# Nanobody variants against a transferase

Transferase target: MARLARRVQVENDFGEIMHYDRHTGGGFVSPHARVPESVPVGWGTYVEKGAVVGHGCRLGDGTWIDRDVVLGRDVRVGDNVRIAPEARVGDRARVGSGARVGRRVLVEAGAVVPPDEIVPDDATVRRRGGLRSGYDVAA

Starting nanobody (numbered sequentially, not by an antibody scheme): QLQLVESGGGLVQAGGSLRLSCTASGSTLSEGWFRQGPGKEREFVAVIYVKFEDTYYVDSVKGRFTISRDNAKNTLYLQMNSLKSEDTAVYYCAAITRGPPPHLYWGKGTRVTVSS

Predicted structure:
């Protein structure tokens, strides 16, 4: 079987060498994250340690799934998205290309984060149908 | 902010060759070419990872297209040989910068038309 080298090294902005496995779709997944082999992780996308991604997901290109993020089943994440640490994205949610999802955000199941949206830390993005997703900071 | 400037598109006869260039304004982790044909979604063509120099191609262009890079000039190339009418598309240069966080940047595109 012609399996190419899977482990890659990337130097971060602090000079630290990070290790990732090359994943289906061309992206990089920490050996300490849990991402099913069947989930495509796009070109130039990083999935950091502690992240857990459910089955049926699709992660776009140039996206950053930071440490301890949890994505449910059948989540669609676009290109150039950043999901900050400890955010949780419910089943079937969609996160539009260019969105910035803050730390500890809760995206409810089926909710839509519009393209280029900036969701502040600790907010909740509620499912409202259509394009009018709202969000609140949980008290 | 990374800027990408493509050049080299044009009209070419089937069976001919064309070389696309893309100059990046800064350092990148990986660079590539994507294309969008008439009435079609944008599709992956080829990528190169700068540090590792490994390359990947969509099956339809393997053996005909070669992605390469001149690191001194920060310039990405796509050598397209044995062109077919189905290669007609707007070709986009794309780049991913090193993280964290990584960023995906797109050029404005250059048109390639392959006439029979």
């Amino acid at each position: 079987m012609a399996r190419l080298a899977r482990r890659v090294q990337v130097e971060n902005d602090f000079g630290e060498i990070m290790h990732y496995d090359r994943h289906t779709g061309g992206g990089f997944v920490s050996p300490h994250a849990r991402v099913p082999e069947s989930v495509p992780v796009g070109w130039g996308t990083y999935v950091e340690k502690g992240a857990v991604v459910g089955h049926g997901c699709r992660l776009g290109d140039g996206t950053w799934i930071d440490r301890d993020v949890v994505l449910g089943r059948d989540v669609r994440v676009g290109d150039n998205v950043r999901i900050a640490p400890e955010a949780r994205v419910g089943d079937r949610a969609r996160v539009g290309s260019g969105a910035r999802v803050g730390r500890r955000v809760l995206v409810e199941a089926g909710a839509v984060v519009p393209p280029d949206e900036i969701v502040p830390d600790d907010a909740t993005v509620r499912r409202r149908g259509g394009l009018r997703s709202g969000y609140d900071v949980a008290a | 902010q990374l800027q990408l400037v493509e050049s080299g598109g044009g009209l070419v006869q089937a069976g001919g060759s064309l070389r696309l260039s893309c100059t990046a304004s800064g350092s990148t982790l990986s660079e590539g070419w994507f294309r969008q044909g008439p009435g079609k979604e944008r599709e992956f063509v080829a990528v190169i990872y700068v540090k590792f120099e490994d390359t990947y191609y969509v099956d339809s262009v393997k053996g005909r297209f070669t992605i390469s890079r001149d690191n001194a000039k920060n310039t990405l190339y796509l050598q397209m040989n044995s062109l077919k009418s189905e290669d007609t598309a707007v070709y986009y240069c794309a780049a991913i910068t090193r993280g964290p966080p990584p960023h995906l940047y797109w050029g404005k595109g250059t048109r390639v038309t392959v006439s029979s």

All structures and outcomes here are computational predictions rather than laboratory measurements.

1. The first variant combines E31M, Y49F and F52E. In the starting binder, Glu31 in CDR1 grazes target Trp43, while in CDR2 Tyr49 hydrogen-bonds to the target's Gly26 backbone and rests on its Phe28, and Phe52 skims its Gln9. Predicted binding is greatly improved, and this variant becomes the reference. Met31 still only grazes Trp43, Phe49 lies against target Arg22 and Phe28, and Glu52 just reaches Arg22. Binder Leu29 shifts from target Tyr46 to Phe28. Removing a charge beside Trp43 and adding an acid near Arg22 may both help, but their effects cannot be separated.

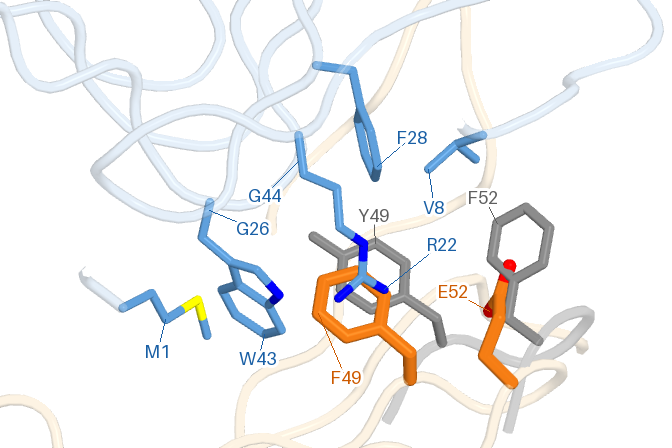
Y49F and F52E, with old side chains in gray, new ones in orange, and target residues including Arg22, Gly26 and Phe28 in blue. The close-ups each come from a single predicted structure, whose polar contacts are dashed; the text goes by what most predictions agree on, which may be fewer bonds.

2. F49V, G99F and P102W alter CDR2 and CDR3. Binder Phe49 contacts target Arg22 and Phe28, and the Gly99 backbone hydrogen-bonds to target Tyr46. Pro102 nestles against the target's Tyr46, Gly62 and Trp64, with a backbone hydrogen bond to its Arg82. The variant underperforms badly in silico and has no reliable binding pose. Bulky aromatics probably crowd the closely fitted CDR3, though the smaller valine could also contribute.

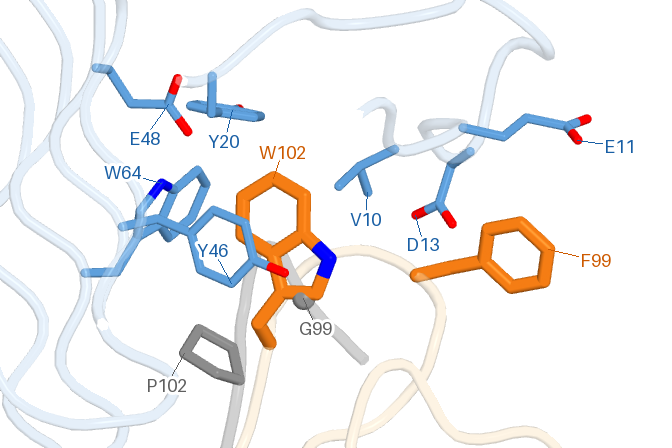
P102W and G99F, with target residues including Tyr20, Tyr46 and Trp64.

3. E53G removes a CDR2 side chain that has no lasting contact with the target. The modelled interaction gets stronger, and the mutation joins the reference. Gly53 has no lasting contact either, but neighbouring Glu52 gains a salt bridge to target Arg22, while binder Phe49 leaves target Phe28. The benefit seems indirect: glycine may let the loop bend so that Glu52 meets its partner.

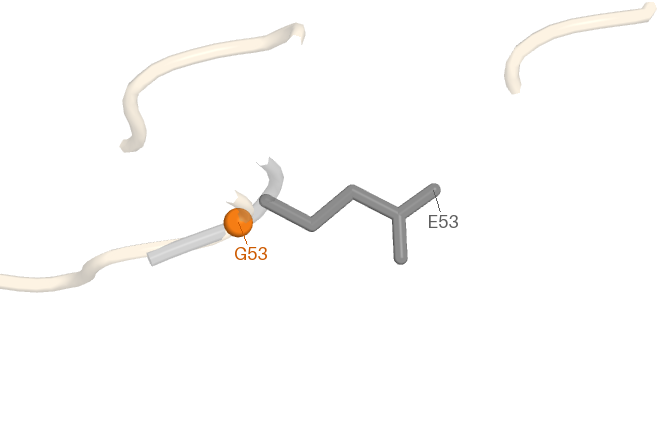
E53G, with no target residue close enough to be drawn.

4. P100E and H103G change CDR3, where Pro100 sits against target Tyr46 and Trp64, and His103 against target Asn80. Predicted binding is sharply reduced, and the nanobody cannot be placed with confidence. A charged glutamate is likely a poor substitute for a rigid, nonpolar ring on this aromatic surface, and glycine leaves no side chain to meet Asn80.

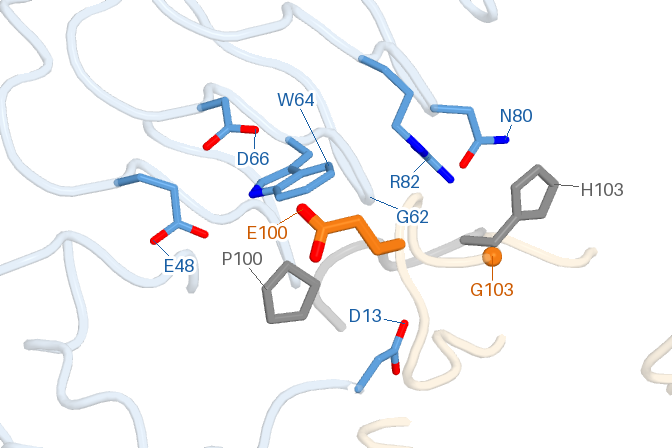
P100E and H103G laid onto the reference pose, with target residues including Trp64, Asn80 and Arg82.

5. G99L and P101I replace the binder glycine whose backbone bonds to target Tyr46 and the proline that leans on target Trp64 and Arg82. The pair is predicted to diminish binding severely. No dependable pose emerges. Both mutations are hydrophobic, so the result suggests that nonpolar bulk cannot stand in for the backbone shape that glycine and proline give this loop.

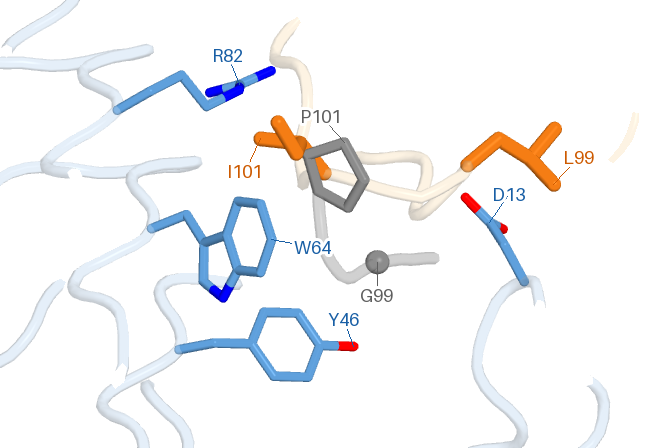
G99L and P101I laid onto the reference pose, with target Asp13, Tyr46, Trp64 and Arg82.

6. F49T, E52I and P101D come together. In the reference, Phe49 now rests on target Trp43, Glu52 pairs with target Arg22, and Pro101 contacts target Trp64 and Arg82. The modelled interaction gets much weaker, leaving the new contacts uncertain. Isoleucine cannot form the salt bridge, and the other mutations remove rings that meet target tryptophans. Any attraction between Asp101 and Arg82 appears insufficient to compensate.

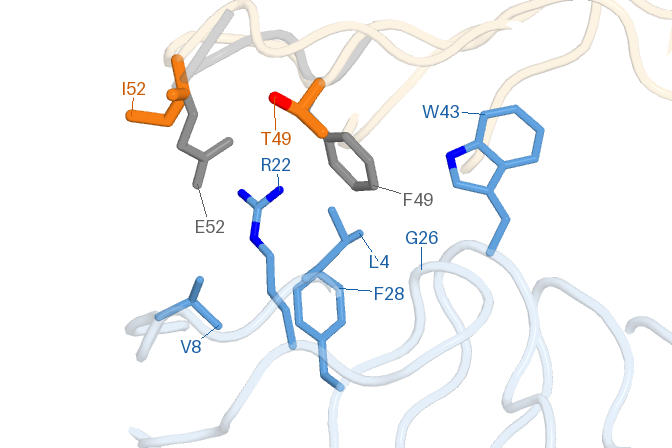
F49T and E52I laid onto the reference pose, with target residues including Arg22, Phe28 and Trp43.

7. G99V alone adds a branched side chain where the CDR3 backbone hydrogen-bonds to target Tyr46. Predicted binding is greatly reduced, with no convincing pose. This single mutation shows that position 99 is sensitive in its own right, probably because the loop needs either glycine's small size or backbone angles that other residues adopt poorly.

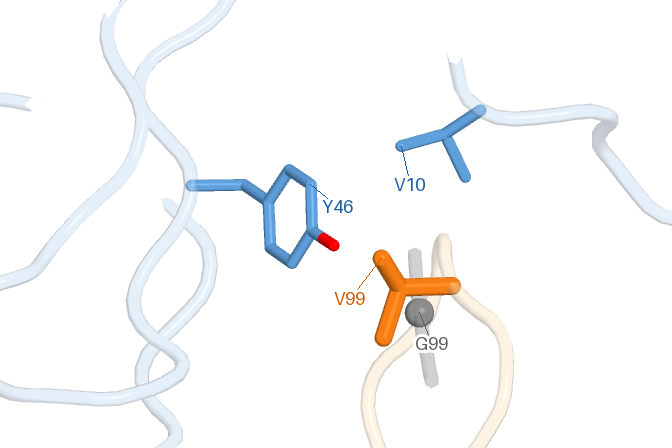
G99V, with target Val10 and Tyr46.

8. R98N shortens and neutralizes a CDR3 arginine that lies along target Val10. In silico, the variant underperforms the reference by a wide margin. Asn98 only brushes the target's Val10, Glu11 and Tyr46, and contacts change along the loop. Binder Ile96 gains target Gly44, and Pro100 gains target Asn12 and Tyr20, but Pro101, His103 and Leu104 lose their packing against target Arg82, Asn80 and Asp79, respectively. Arg98 may therefore help position the whole loop.

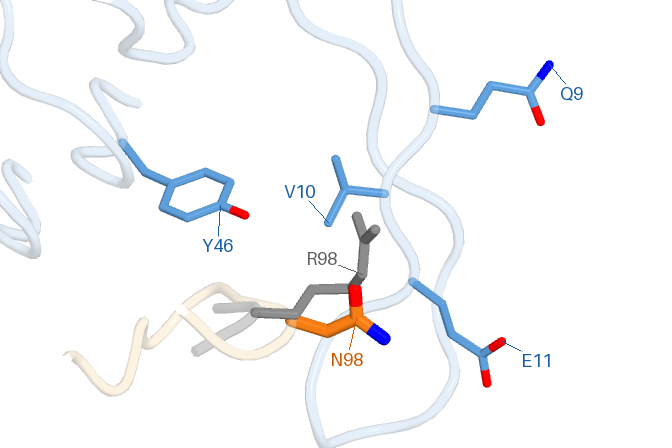
R98N, with target Gln9, Val10, Glu11 and Tyr46.

9. S30W, E52F and H103G span all three CDRs. Binder Ser30 both touches and hydrogen-bonds to target Trp43, Glu52 forms the salt bridge to target Arg22, and His103 meets target Asn80. The combination is predicted to diminish binding greatly, and its placement is unresolved. Tryptophan may be too large for the serine's place beside Trp43, but losing the acid or the histidine could matter as much.

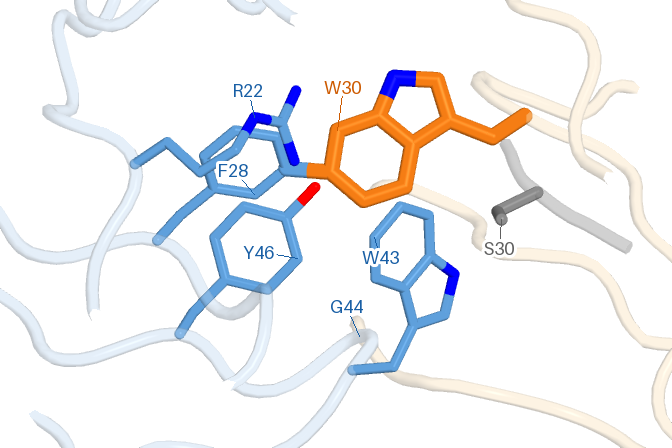
S30W, with target residues including Phe28, Trp43 and Tyr46.

10. M31Y, D54L and Y56W replace a methionine that grazes target Trp43, an aspartate salt-bridged to target Arg22, and a tyrosine just beyond CDR2 that contacts target Leu4. The modelled interaction gets far weaker. Tyr31 remains marginal to Trp43, Leu54 and Trp56 both lie against Leu4, and binder Ile96 gains contact with target Gly44. Losing negative charge near Arg22 is a plausible cause, although the larger aromatics may carry their own cost.

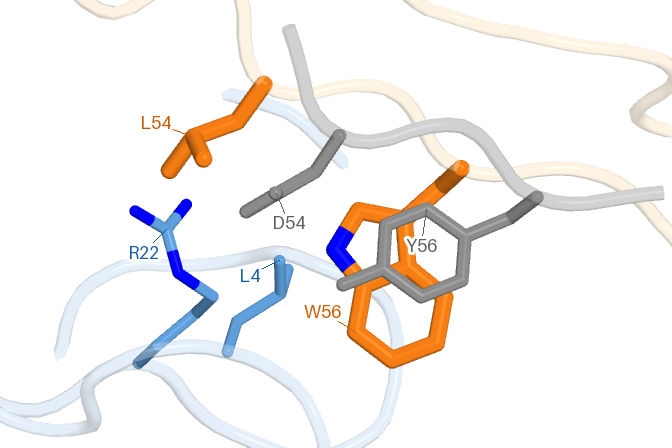
Y56W and D54L, with target Leu4 and Arg22.

11. F49Y, P100Y and H103G affect the binder's contacts from Phe49 to target Trp43, from Pro100 to target Tyr46 and Trp64, and from His103 to target Asn80. Predicted binding is heavily reduced, and no trustworthy pose results. The CDR3 mutations are the likelier cause, since they remove a backbone constraint and add flexibility, whereas F49Y adds only a hydroxyl.

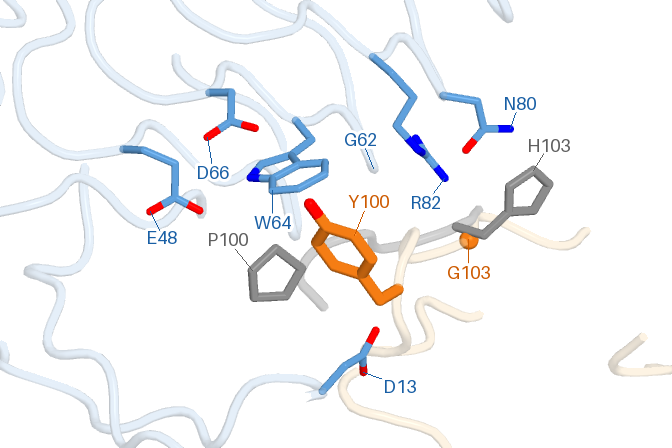
P100Y and H103G laid onto the reference pose, with target residues including Glu48, Trp64 and Asn80.

12. D54Y, P100H and H103S exchange the binder aspartate paired with target Arg22, the proline on target Tyr46 and Trp64, and the histidine beside target Asn80. This variant markedly underperforms in silico. Without a credible pose the cause is uncertain, but it gives up a salt bridge, and histidine's ring would not restrain the backbone as proline's does.

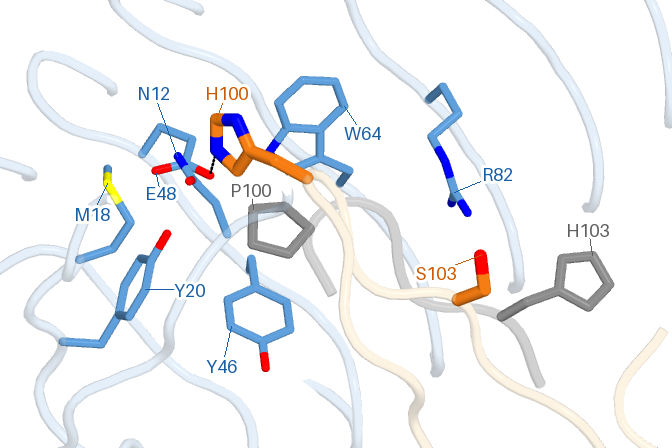
P100H and H103S, with target residues including Tyr46, Trp64 and Arg82.

13. E52P changes only the CDR2 glutamate that pairs with target Arg22. Predicted binding is reduced, so the reference stands. Pro52 makes just a glancing contact with Arg22 and has no charge to complement it. This supports a useful role for the salt bridge, though proline may also alter the loop's shape.

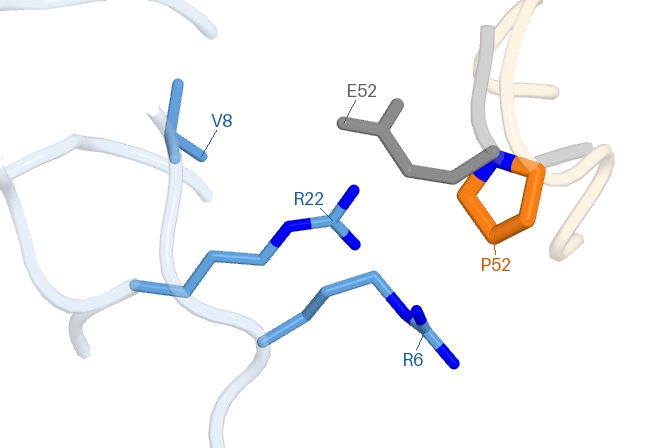
E52P, with target Arg6, Val8 and Arg22.

14. M31I and F49Y modify binder residues beside target Trp43, which Met31 grazes and Phe49 contacts more fully. The pair is predicted to boost binding and is carried into the reference. Ile31 touches Trp43 only lightly, as does Tyr49, which also skims target Gly26. These contacts do not explain the gain, and neither mutation can be credited alone. The return to tyrosine does suggest that Y49F was not essential to the improvement in variant 1.

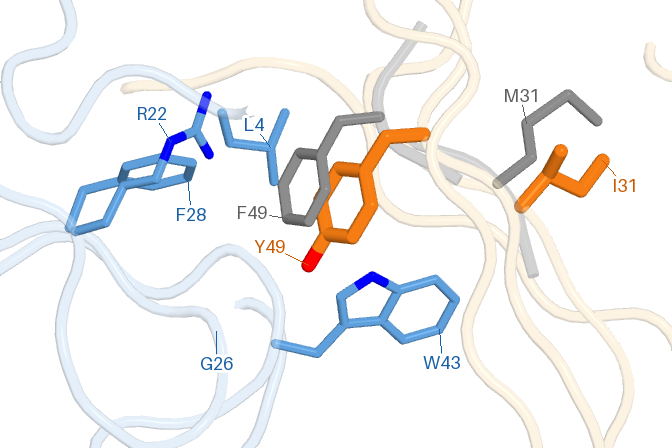
F49Y and M31I, with target residues including Gly26, Phe28 and Trp43.

15. G99M puts a flexible, unbranched side chain on the binder residue whose backbone bonds to target Tyr46. The modelled interaction gets drastically weaker, and the pose becomes unreliable. Since methionine fares as poorly as valine, the difficulty probably lies in replacing glycine at all, rather than in branching.

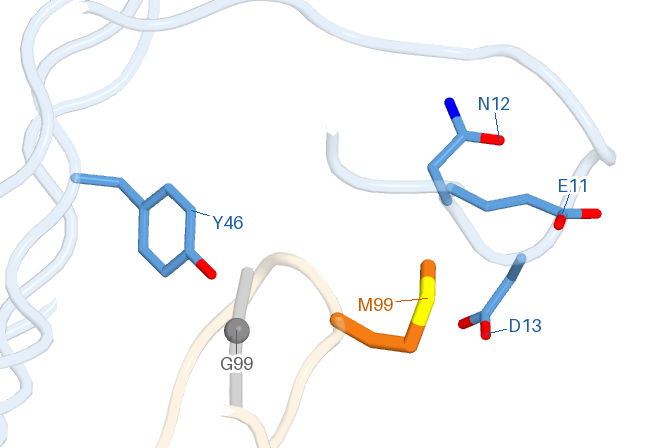
G99M, with target Glu11, Asn12, Asp13 and Tyr46.

16. I96R introduces a positive charge near the base of CDR3, where Ile96 fits against target Trp43, Gly44 and Asp61. Predicted binding is far lower, with no well-defined placement. Although Asp61 offers an opposite charge, this spot appears to suit a compact hydrophobic residue, and a long arginine could be costly to bury.

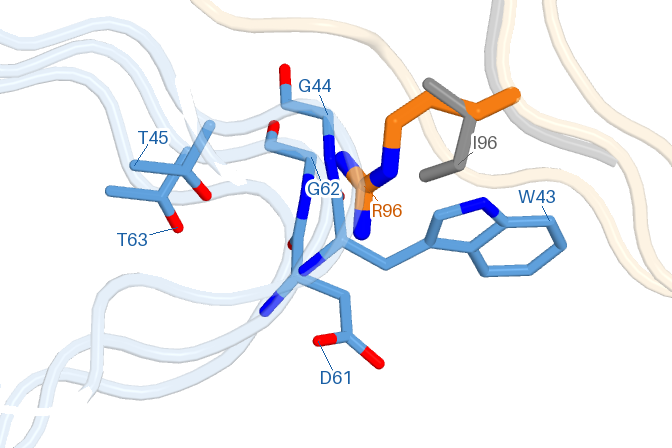
I96R laid onto the reference pose, with target residues including Trp43, Gly44 and Asp61.

17. I31F, Y49W and P100L each enlarge a binder side chain. Ile31 and Tyr49 lightly touch target Trp43, Tyr49 also skims target Gly26, and Pro100 rests on target Tyr46 and Trp64. The variant underperforms severely in silico, and its contacts cannot be assigned. Crowding near Trp43 is possible, and the result matches the other variants lacking Pro100, though none changes that proline alone.

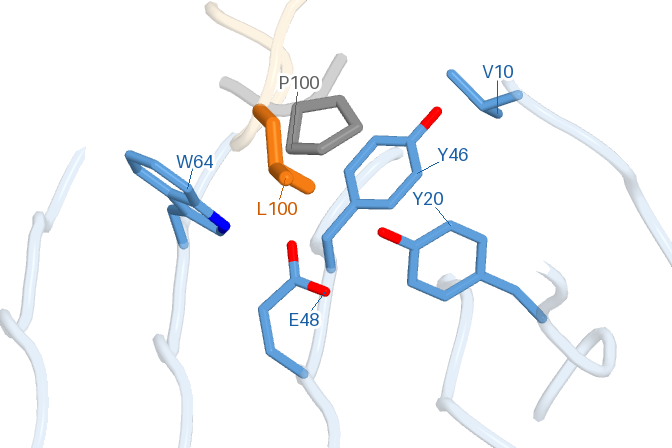
P100L laid onto the reference pose, with target residues including Tyr20, Tyr46 and Trp64.

The best design in the series is variant 14, which differs from the start by E31I, F52E and E53G. Its predicted binding is far better than the starting nanobody's, and its interface is modelled with confidence.

Final sequence: QLQLVESGGGLVQAGGSLRLSCTASGSTLSIGWFRQGPGKEREFVAVIYVKEGDTYYVDSVKGRFTISRDNAKNTLYLQMNSLKSEDTAVYYCAAITRGPPPHLYWGKGTRVTVSS

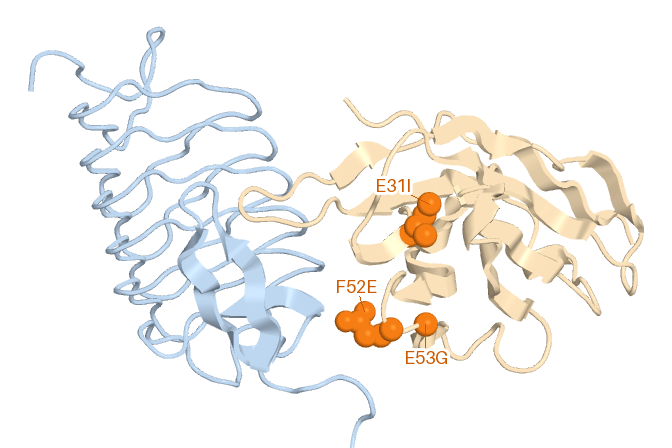
The whole final complex, with the target in pale blue, the binder in pale orange and side chains that differ from the start as orange spheres.

The predictions favor a binder that surrounds target Trp43 and fits a precisely shaped CDR3 against target Tyr46 and Trp64. Around Trp43, the binder supplies nonpolar Phe34, Val47, Ala94, Ile96 and Leu104, plus a small hydrogen-bonding Ser30, while its Leu29 covers target Phe28. In CDR3, the favored pattern is a long Arg98, glycine at 99, prolines at 100 to 102, and His103, which hydrogen-bonds to target Asn80 in the final model. Binder backbone hydrogen bonds from positions 99, 102 and 104 reach target Tyr46, Arg82 and Asn80, respectively. Single mutations support keeping Ile96, Arg98 and Gly99, whereas the case for Ser30, the prolines and His103 rests on contacts and combined mutations.

Near target Arg22, the predictions favor an acidic binder residue at 52 followed by glycine. Binder Asp54 and Tyr56, which both end up against target Leu4, seem worth keeping, as does the pairing of Ile31 with Tyr49. The models argue against adding a side chain at 99, placing arginine at 96, shortening Arg98 to asparagine, replacing the CDR3 prolines or removing the acid at 52.